The target was a DUF1843 domain-containing protein: MKNFANAEFSPEVIDLMTIALEAAVATLPEPVHSSHVNALAESILRTAGAGERDILNLQRIALMELQLATRN

The starting binder was a nanobody, numbered sequentially along its chain: QVQLQESGGGLVQPGGSLRLSCAASGLTFIIYNIGWFRQAPGKEREFVAMISASGRTIDYADSVKGRFTISRDNGKNTVYLQMDSLKPEDTAVYYCAARRRRYTPSGYEYVYDSWGQGTQVTVSS

Folding the sequences together gives this model.
Amino acid sequence: MKNFANAEFSPEVIDLMTIALEAAVATLPEPVHSSHVNALAESILRTAGAGERDILNLQRIALMELQLATRN
Amino acid sequence: QVQLQESGGGLVQPGGSLRLSCAASGLTFIIYNIGWFRQAPGKEREFVAMISASGRTIDYADSVKGRFTISRDNGKNTVYLQMDSLKPEDTAVYYCAARRRRYTPSGYEYVYDSWGQGTQVTVSS
Repeated sequence: MKNFANAEFSPEVIDLMTIALEAAVATLPEPVHSSHVNALAESILRTAGAGERDILNLQRIALMELQLATRN
Repeated sequence: QVQLQESGGGLVQPGGSLRLSCAASGLTFIIYNIGWFRQAPGKEREFVAMISASGRTIDYADSVKGRFTISRDNGKNTVYLQMDSLKPEDTAVYYCAARRRRYTPSGYEYVYDSWGQGTQVTVSS
């Protein structure tokens, strides 16, 4: 088990977050921009940090926030 | 924006050891699955090792099994590749990269994007 600076995330929660991130990124059209992947990751970390544990909710919230952040 | 940076490469004699580091800024690093790859002159880039974000899944190429150890310290936003019993065949530029999923008609495949700049490892007498 790796040491975490942020003890708020157990390995189980990290696995959920990674699944949500990969699922969200897979819905993006190619080519996928690294800034969009990072924005999805930031949303998932924030939302899971607030207590969300449902993979679909993590994914949906991240995609909604990305869409809002990229509107002009 | 996440950027990966490798360090720790150098010149070492056969049988020697090196420890490579792959570092990123920001907290998002802790949810990325990270792979190490290498590319020798005139050869295609090849997979070396992978560690999942949680650290619970680890995979190695057969050519390095038993000699290389991948680990991560999410408190330092760093993945390590400990390379022992180095051989001239290990000479290459080593890269770390973040894994993502890409949709295909049959499901998903994993791809590595977000690459570091590479660090040279030279094993020579």

All structures and outcomes here are computed predictions, untested by experiment.

The first variant, p.Ile31Ala/p.Tyr32Thr, altered CDR1. Ile31 had packed against target Met17, Leu21, Ala41 and Leu45, and Tyr32 against target Leu21 and Val37. The variant was predicted to bind far less strongly than the starting design. No reliable pose emerged, perhaps because the smaller side chains left this hydrophobic patch uncovered.

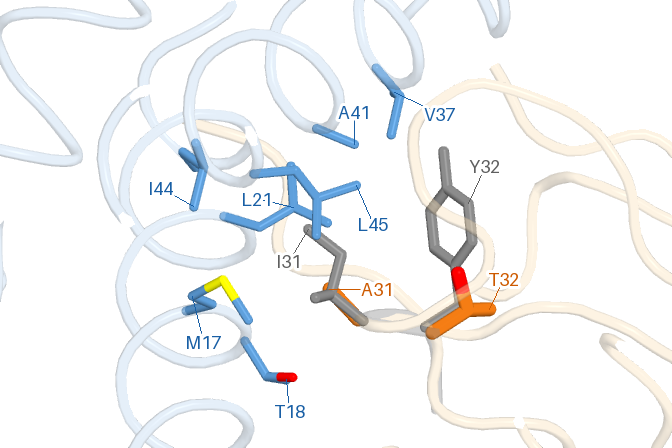
p.Ile31Ala/p.Tyr32Thr overlaid on the earlier pose, with old side chains gray, new ones orange and target residues, including Met17, Leu21 and Val37, blue. Dashes in these pictures mark polar contacts in a single prediction; some don't hold up in repeat predictions, and the text doesn't count them.

In p.Tyr32Ile/p.Ser54Arg/p.Arg102Gly, Tyr32 changed alongside CDR2 Ser54, which had rested on target Pro11 and Ile14 and hydrogen-bonded to Asp15, and CDR3 Arg102, which had touched target Glu30. The predicted interaction was far weaker than that of the running best. The binder found no convincing placement; arginine may have been too bulky for the serine's niche.

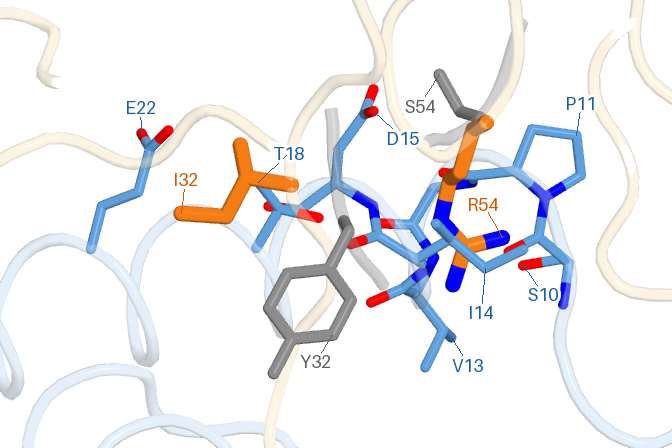
p.Tyr32Ile/p.Ser54Arg overlaid near target Pro11, Ile14 and Asp15.

The variant p.Ala53Leu/p.Ser54Ala replaced the same serine and its neighbor, which had grazed target Ile14 and Thr18. Modeling suggested a large loss of affinity. The pose became uncertain, plausibly through crowding by leucine or loss of the serine hydroxyl.

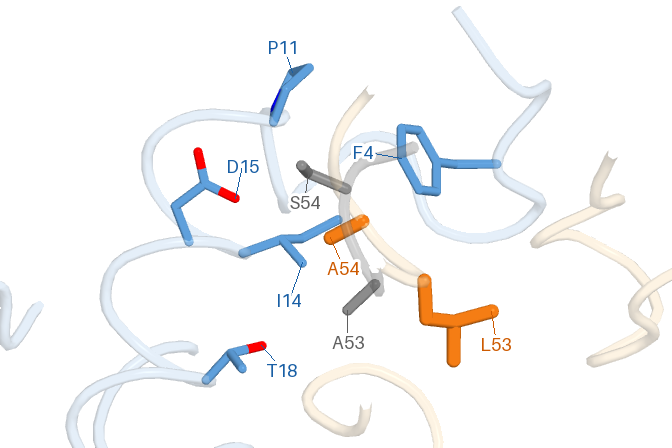
p.Ala53Leu/p.Ser54Ala overlaid near target Ile14, Asp15 and Thr18.

In CDR3, p.Arg100Val/p.Val111Ile removed an arginine that had lain on target Val25 and Val32 and formed a salt bridge with Glu30; Val111 had no steady partner. The variant gained predicted affinity and became the running best. Val100 packed on target Leu21, Ile111 brushed target Val25 and Val32, and binder Arg102 took over the bridge to Glu30. Branched hydrocarbon side chains may have suited this nonpolar surface, outweighing the lost bonds from binder Asn33 and Arg99 to target Glu22.

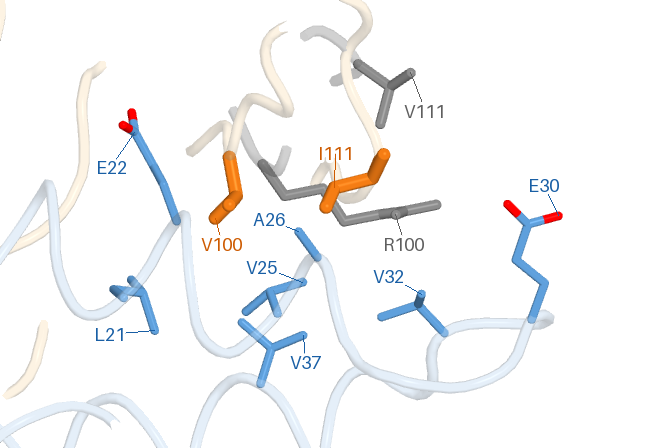
p.Arg100Val/p.Val111Ile beside target Leu21, Val25, Glu30 and Val32.

On that background, p.Ile30Asn/p.Arg102Ser/p.Tyr112His replaced the newly bridging arginine, an isoleucine lying against target Phe9 and Leu45, and a tyrosine skimming target Ser34. Binding was predicted to be much looser. No dependable pose remained, and loss of the salt bridge was one possible cause.

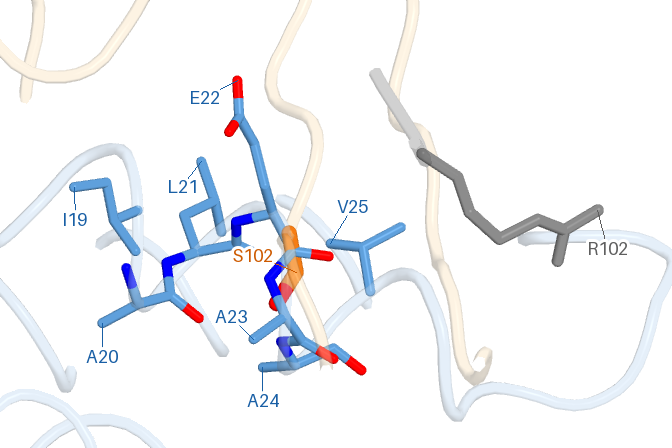
p.Arg102Ser overlaid near target Leu21, Glu22 and Val25.

With p.Ile30Leu/p.Ser54Tyr/p.Arg101Ala, Ile30 and Ser54 changed together with Arg101, then paired with target Glu22. This variant was expected to bind far less strongly. Its placement was unresolved; it had given up polar links to two target carboxylates, Asp15 and Glu22.

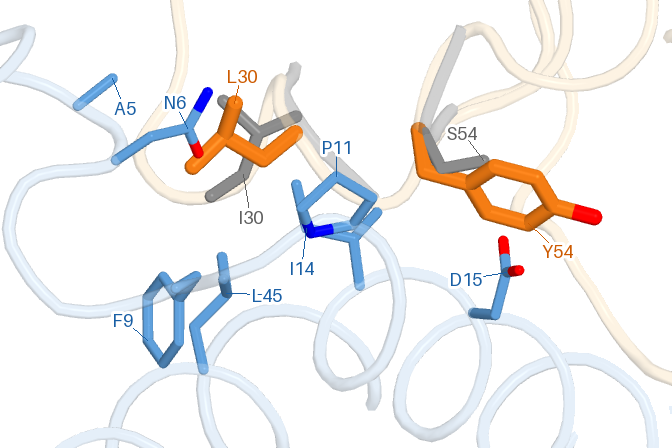
p.Ile30Leu/p.Ser54Tyr overlaid near target Phe9, Asp15 and Leu45.

Before p.Tyr32Asp/p.Asn33Tyr, Tyr32 lightly touched target Val37, Asn38 and Ala41, and Asn33 had no lasting contact. Carrying these mutations, the binder formed a far weaker predicted interaction, without a credible pose. The sparse original contacts did not explain this, although a charge beside nonpolar residues could have been costly.

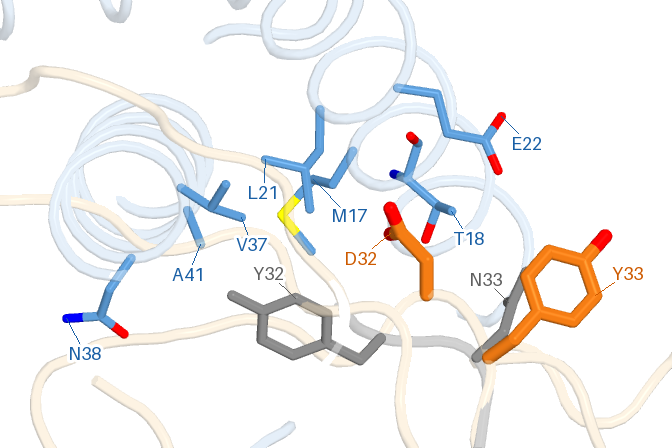
p.Tyr32Asp/p.Asn33Tyr overlaid near target Val37, Asn38 and Ala41.

The pair p.Ile31Thr/p.Ser54Gly changed Ile31, now against target Met17, Leu21, Ala41 and Ile44, and Ser54, still bonded to target Asp15. Modeling suggested that affinity fell sharply. No pose was well supported. Threonine brought polarity to a hydrophobic site while glycine removed a hydrogen bond, and either might have been responsible.

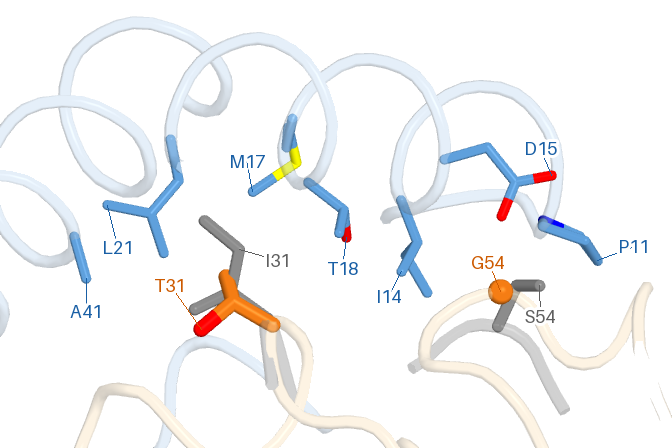
p.Ile31Thr/p.Ser54Gly near target Asp15, Met17 and Leu21.

In p.Ile30Ser/p.Glu109Tyr/p.Asp113Ile, the isoleucine touching target Phe9 and Leu45 was replaced, as were two CDR3 acids without steady partners. The variant gained computed affinity and was carried forward as the running best. Ser30 only grazed the target, but Tyr109 hydrogen-bonded to target Glu30 and Ile113 packed on target Ser34 and Val37. Binder Ile31 also regained target Leu45, and Ile111 reached target Val37. Broader packing and less negative charge near an acidic surface may both have helped.

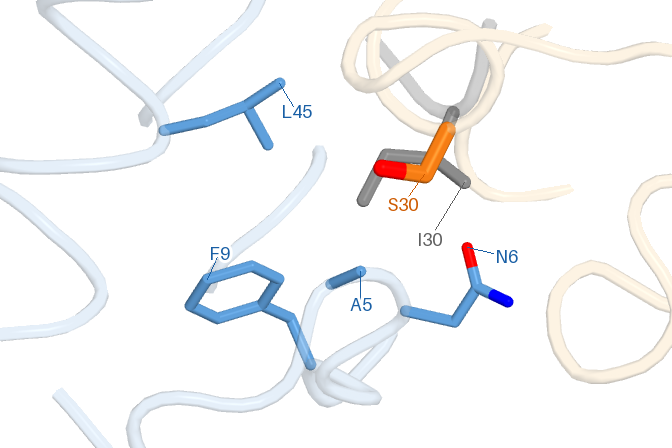
p.Ile30Ser near target Phe9 and Leu45.

Next came p.Arg56Trp/p.Arg101Pro/p.Tyr103Phe. Arg56 had packed on target Pro11 and formed salt bridges with Glu12 and Asp15; Tyr103 had rested on target Glu22, which Arg101 just reached. The binder was expected to hold the target much more loosely. It lacked a trustworthy pose, perhaps because tryptophan could not pair with the acids or proline distorted CDR3.

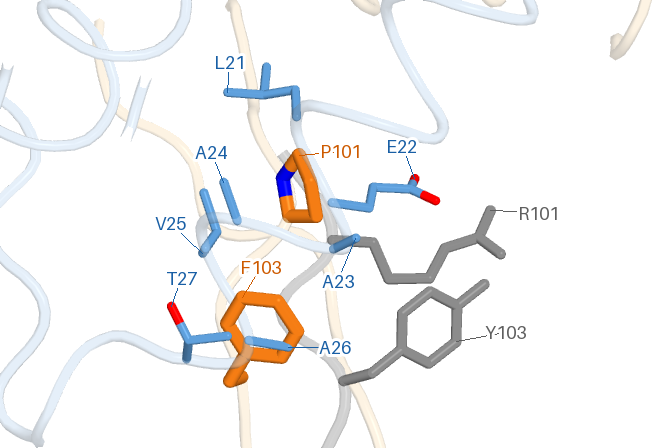
p.Arg101Pro/p.Tyr103Phe overlaid near target Glu22 and Val25.

The variant p.Ile31Leu/p.Tyr109Arg exchanged the isoleucine in the hydrophobic patch and the tyrosine bonded to target Glu30. It was predicted to bind about as strongly as the running best, which was retained. Leu31 kept target Met17, Ala41, Ile44 and Leu45 but lost Leu21, while Arg109 formed a salt bridge with target Glu30. Each substitution apparently preserved the essential chemistry.

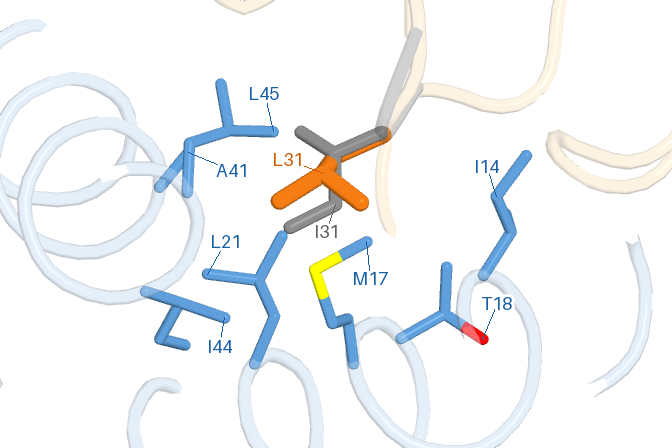
p.Ile31Leu among target Met17, Leu21, Ile44 and Leu45.

Before p.Ser30Trp/p.Tyr32Met/p.Arg102Tyr, Ser30 skimmed target Ile14 and Leu45, and Tyr32 hydrogen-bonded to target Asn38 and packed on Ala41. Arg102 bridged to target Glu30 and bonded to the backbone of Val25, Ala26 and Leu28. The variant's predicted interaction was weaker than that of the running best. Trp30 reached target Phe9, but Met32 lost the hydrogen bond, and Tyr102 kept only the Leu28 bond among its polar links. Packing seemingly could not replace these directed interactions.

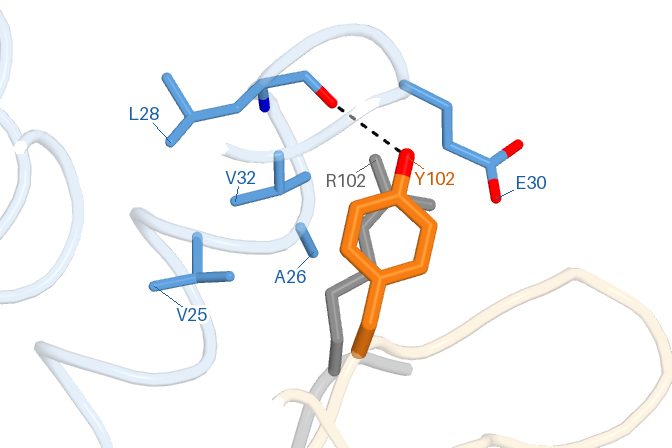
p.Arg102Tyr beside target Val25, Ala26, Leu28 and Glu30.

The mutations p.Ala53Leu/p.Tyr109Gly enlarged the alanine near target Ile14 and Thr18 and removed the tyrosine bonded to target Glu30. Modeling suggested a steep drop in affinity. Leu53 reached target Asn6 and Ile14, but binder Ser54 lost its packing on Ile14 and Gly109 held nothing. Leucine may have displaced its neighbor, while glycine may have loosened CDR3.

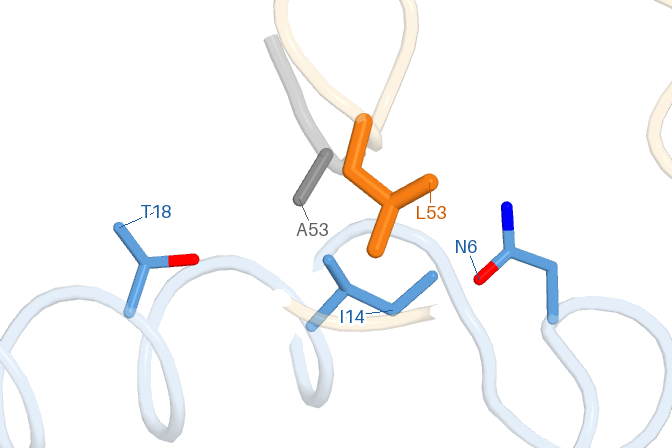
p.Ala53Leu beside target Asn6, Ile14 and Thr18.

In p.Leu27Asp/p.Arg56Asn, CDR1 Leu27, which had packed on target Ala5, changed along with the arginine bridging target Glu12 and Asp15. The variant lost much of its predicted affinity. No firm pose was found, consistent with sacrificing both a nonpolar contact and charge complementarity.

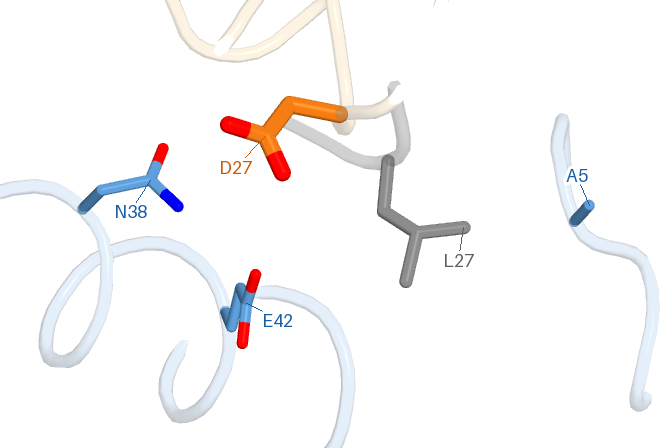
p.Leu27Asp overlaid near target Ala5, Asn38 and Glu42.

The variant p.Ile31Val/p.Ser54Tyr shortened the side chain in the hydrophobic patch and enlarged the one beside target Pro11, Ile14 and Asp15. Modeled binding was far looser. Val31 now touched target Ala23 and Tyr54 bonded to target Gln59, both outside the original site, suggesting that the pair no longer fitted there.

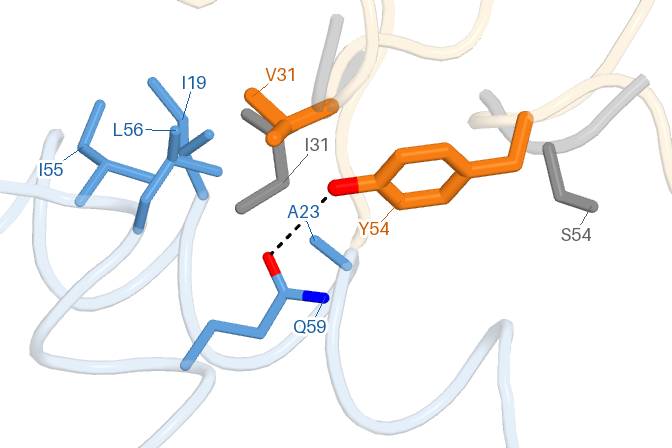
p.Ile31Val/p.Ser54Tyr near target Ala23 and Gln59, with the old binder overlaid on the new pose.

Two serines changed in p.Ser30Phe/p.Ser54Lys: one in light contact with target Ile14 and Leu45, the other bonded to target Asp15. The variant was predicted to bind less strongly. Phe30 reached target Ala5, and Lys54 touched target Asp15 without forming a salt bridge. Binder Thr28 and Ile31 lost some packing, so the added bulk may have unseated CDR1.

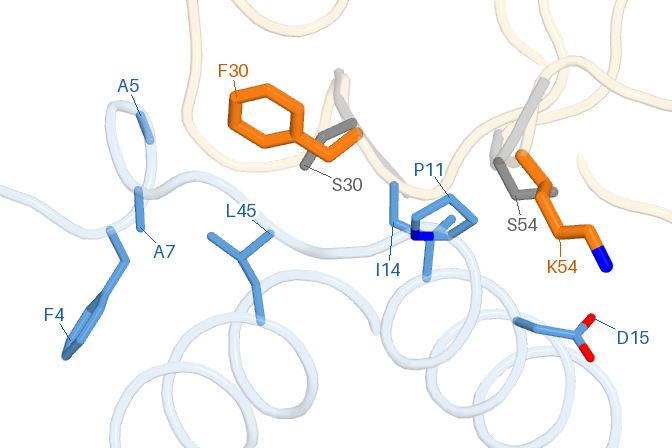
p.Ser30Phe/p.Ser54Lys near target Ala5, Ile14 and Asp15.

The variant p.Thr28Asn/p.Ser54Gly combined a change at Ser54 with one at CDR1 Thr28, which had hydrogen-bonded to target Asn38 and packed on Ala41, Glu42 and Leu45. Its computed interaction was far weaker than that of the running best. Asn28 kept most of the packing and Gly54 barely reached the target. Neither retained its hydrogen bond, suggesting that the small hydroxyl groups mattered.

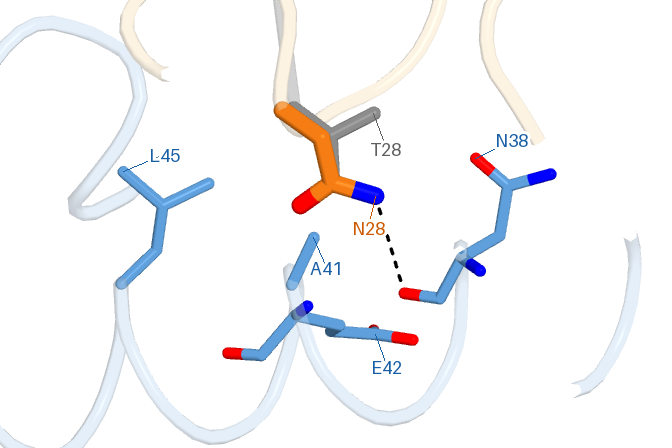
p.Thr28Asn beside target Asn38, Ala41, Glu42 and Leu45.

With p.Arg56Phe/p.Tyr103Phe, phenylalanines replaced the arginine paired with target Glu12 and Asp15 and the tyrosine on target Glu22. Modeling suggested a large loss of affinity. The binder adopted a different pose, with Phe103 in the patch around target Met17 and Leu21, and Phe56 grazing target Glu30. The lost salt bridges may have helped set its orientation.

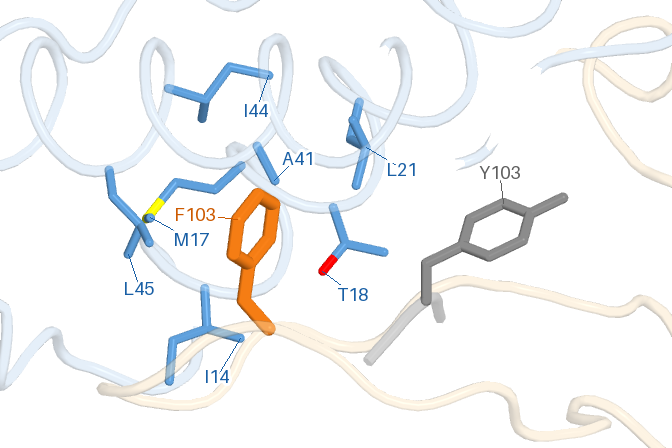
p.Tyr103Phe near target Met17, Leu21 and Ile44, with the old binder overlaid on the new pose.

In p.Tyr32Ala/p.Ser54Thr/p.Arg101Pro, the replaced residues had respectively bonded to target Asn38, bonded to Asp15 and brushed Glu22. The variant lost much of its predicted affinity and had no reliable pose. Threonine retained a hydroxyl, but its extra methyl, the missing aromatic ring or the proline could each have disturbed the fit.

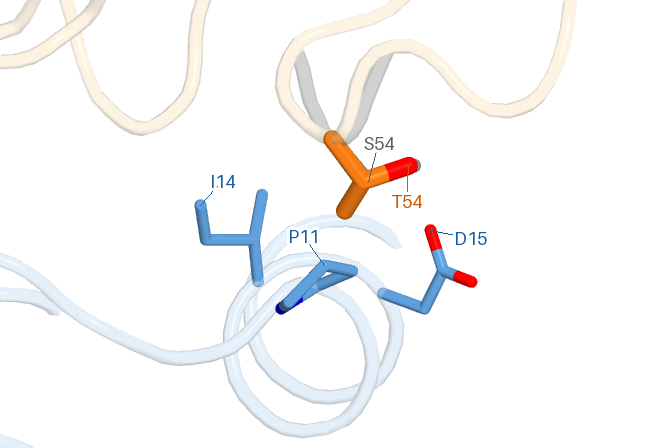
p.Ser54Thr overlaid near target Pro11, Ile14 and Asp15.

The best design overall carried p.Ile30Ser/p.Arg100Val/p.Glu109Tyr/p.Val111Ile/p.Asp113Ile. It had a confidently modeled interface and was predicted to bind far better than the starting nanobody.

Its sequence was: QVQLQESGGGLVQPGGSLRLSCAASGLTFSIYNIGWFRQAPGKEREFVAMISASGRTIDYADSVKGRFTISRDNGKNTVYLQMDSLKPEDTAVYYCAARVRRYTPSGYYYIYISWGQGTQVTVSS

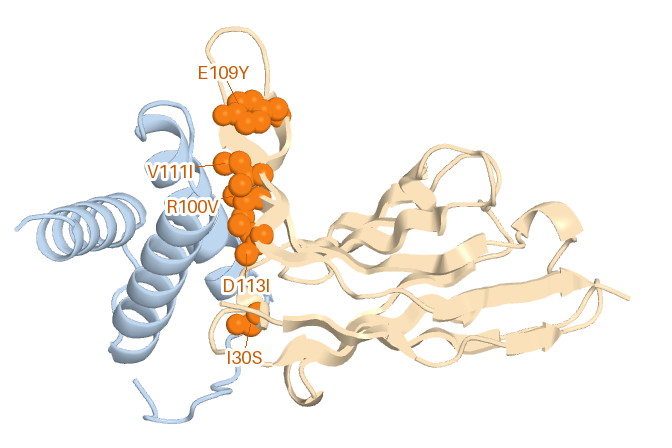
The final complex, with the target pale blue, the binder pale orange and side chains differing from the start as orange spheres.

The predictions favored a hydrophobic center flanked by well-placed polar groups, although mutations always came in combination and individual roles remained inferences. At the center, binder position 31 called for isoleucine or leucine against target Met17, Ala41, Ile44 and Leu45. Aliphatic residues at binder positions 100, 111 and 113 extended the cover across target Leu21, Val32 and Val37.

Around this center, the favored binder residues were Thr28 and Tyr32 for hydrogen bonds to target Asn38, a small Ser54 for target Asp15, and Arg56 for target Glu12 and Asp15. Target Glu30 was best served by binder Arg102, which also bonded to the nearby target backbone, together with tyrosine or arginine at 109. The predictions argued against smaller or polar residues at binder position 31, bulk at 53 and 54, proline at 101, acids facing the interface, and any exchange of Arg56 or Arg102 for a neutral side chain.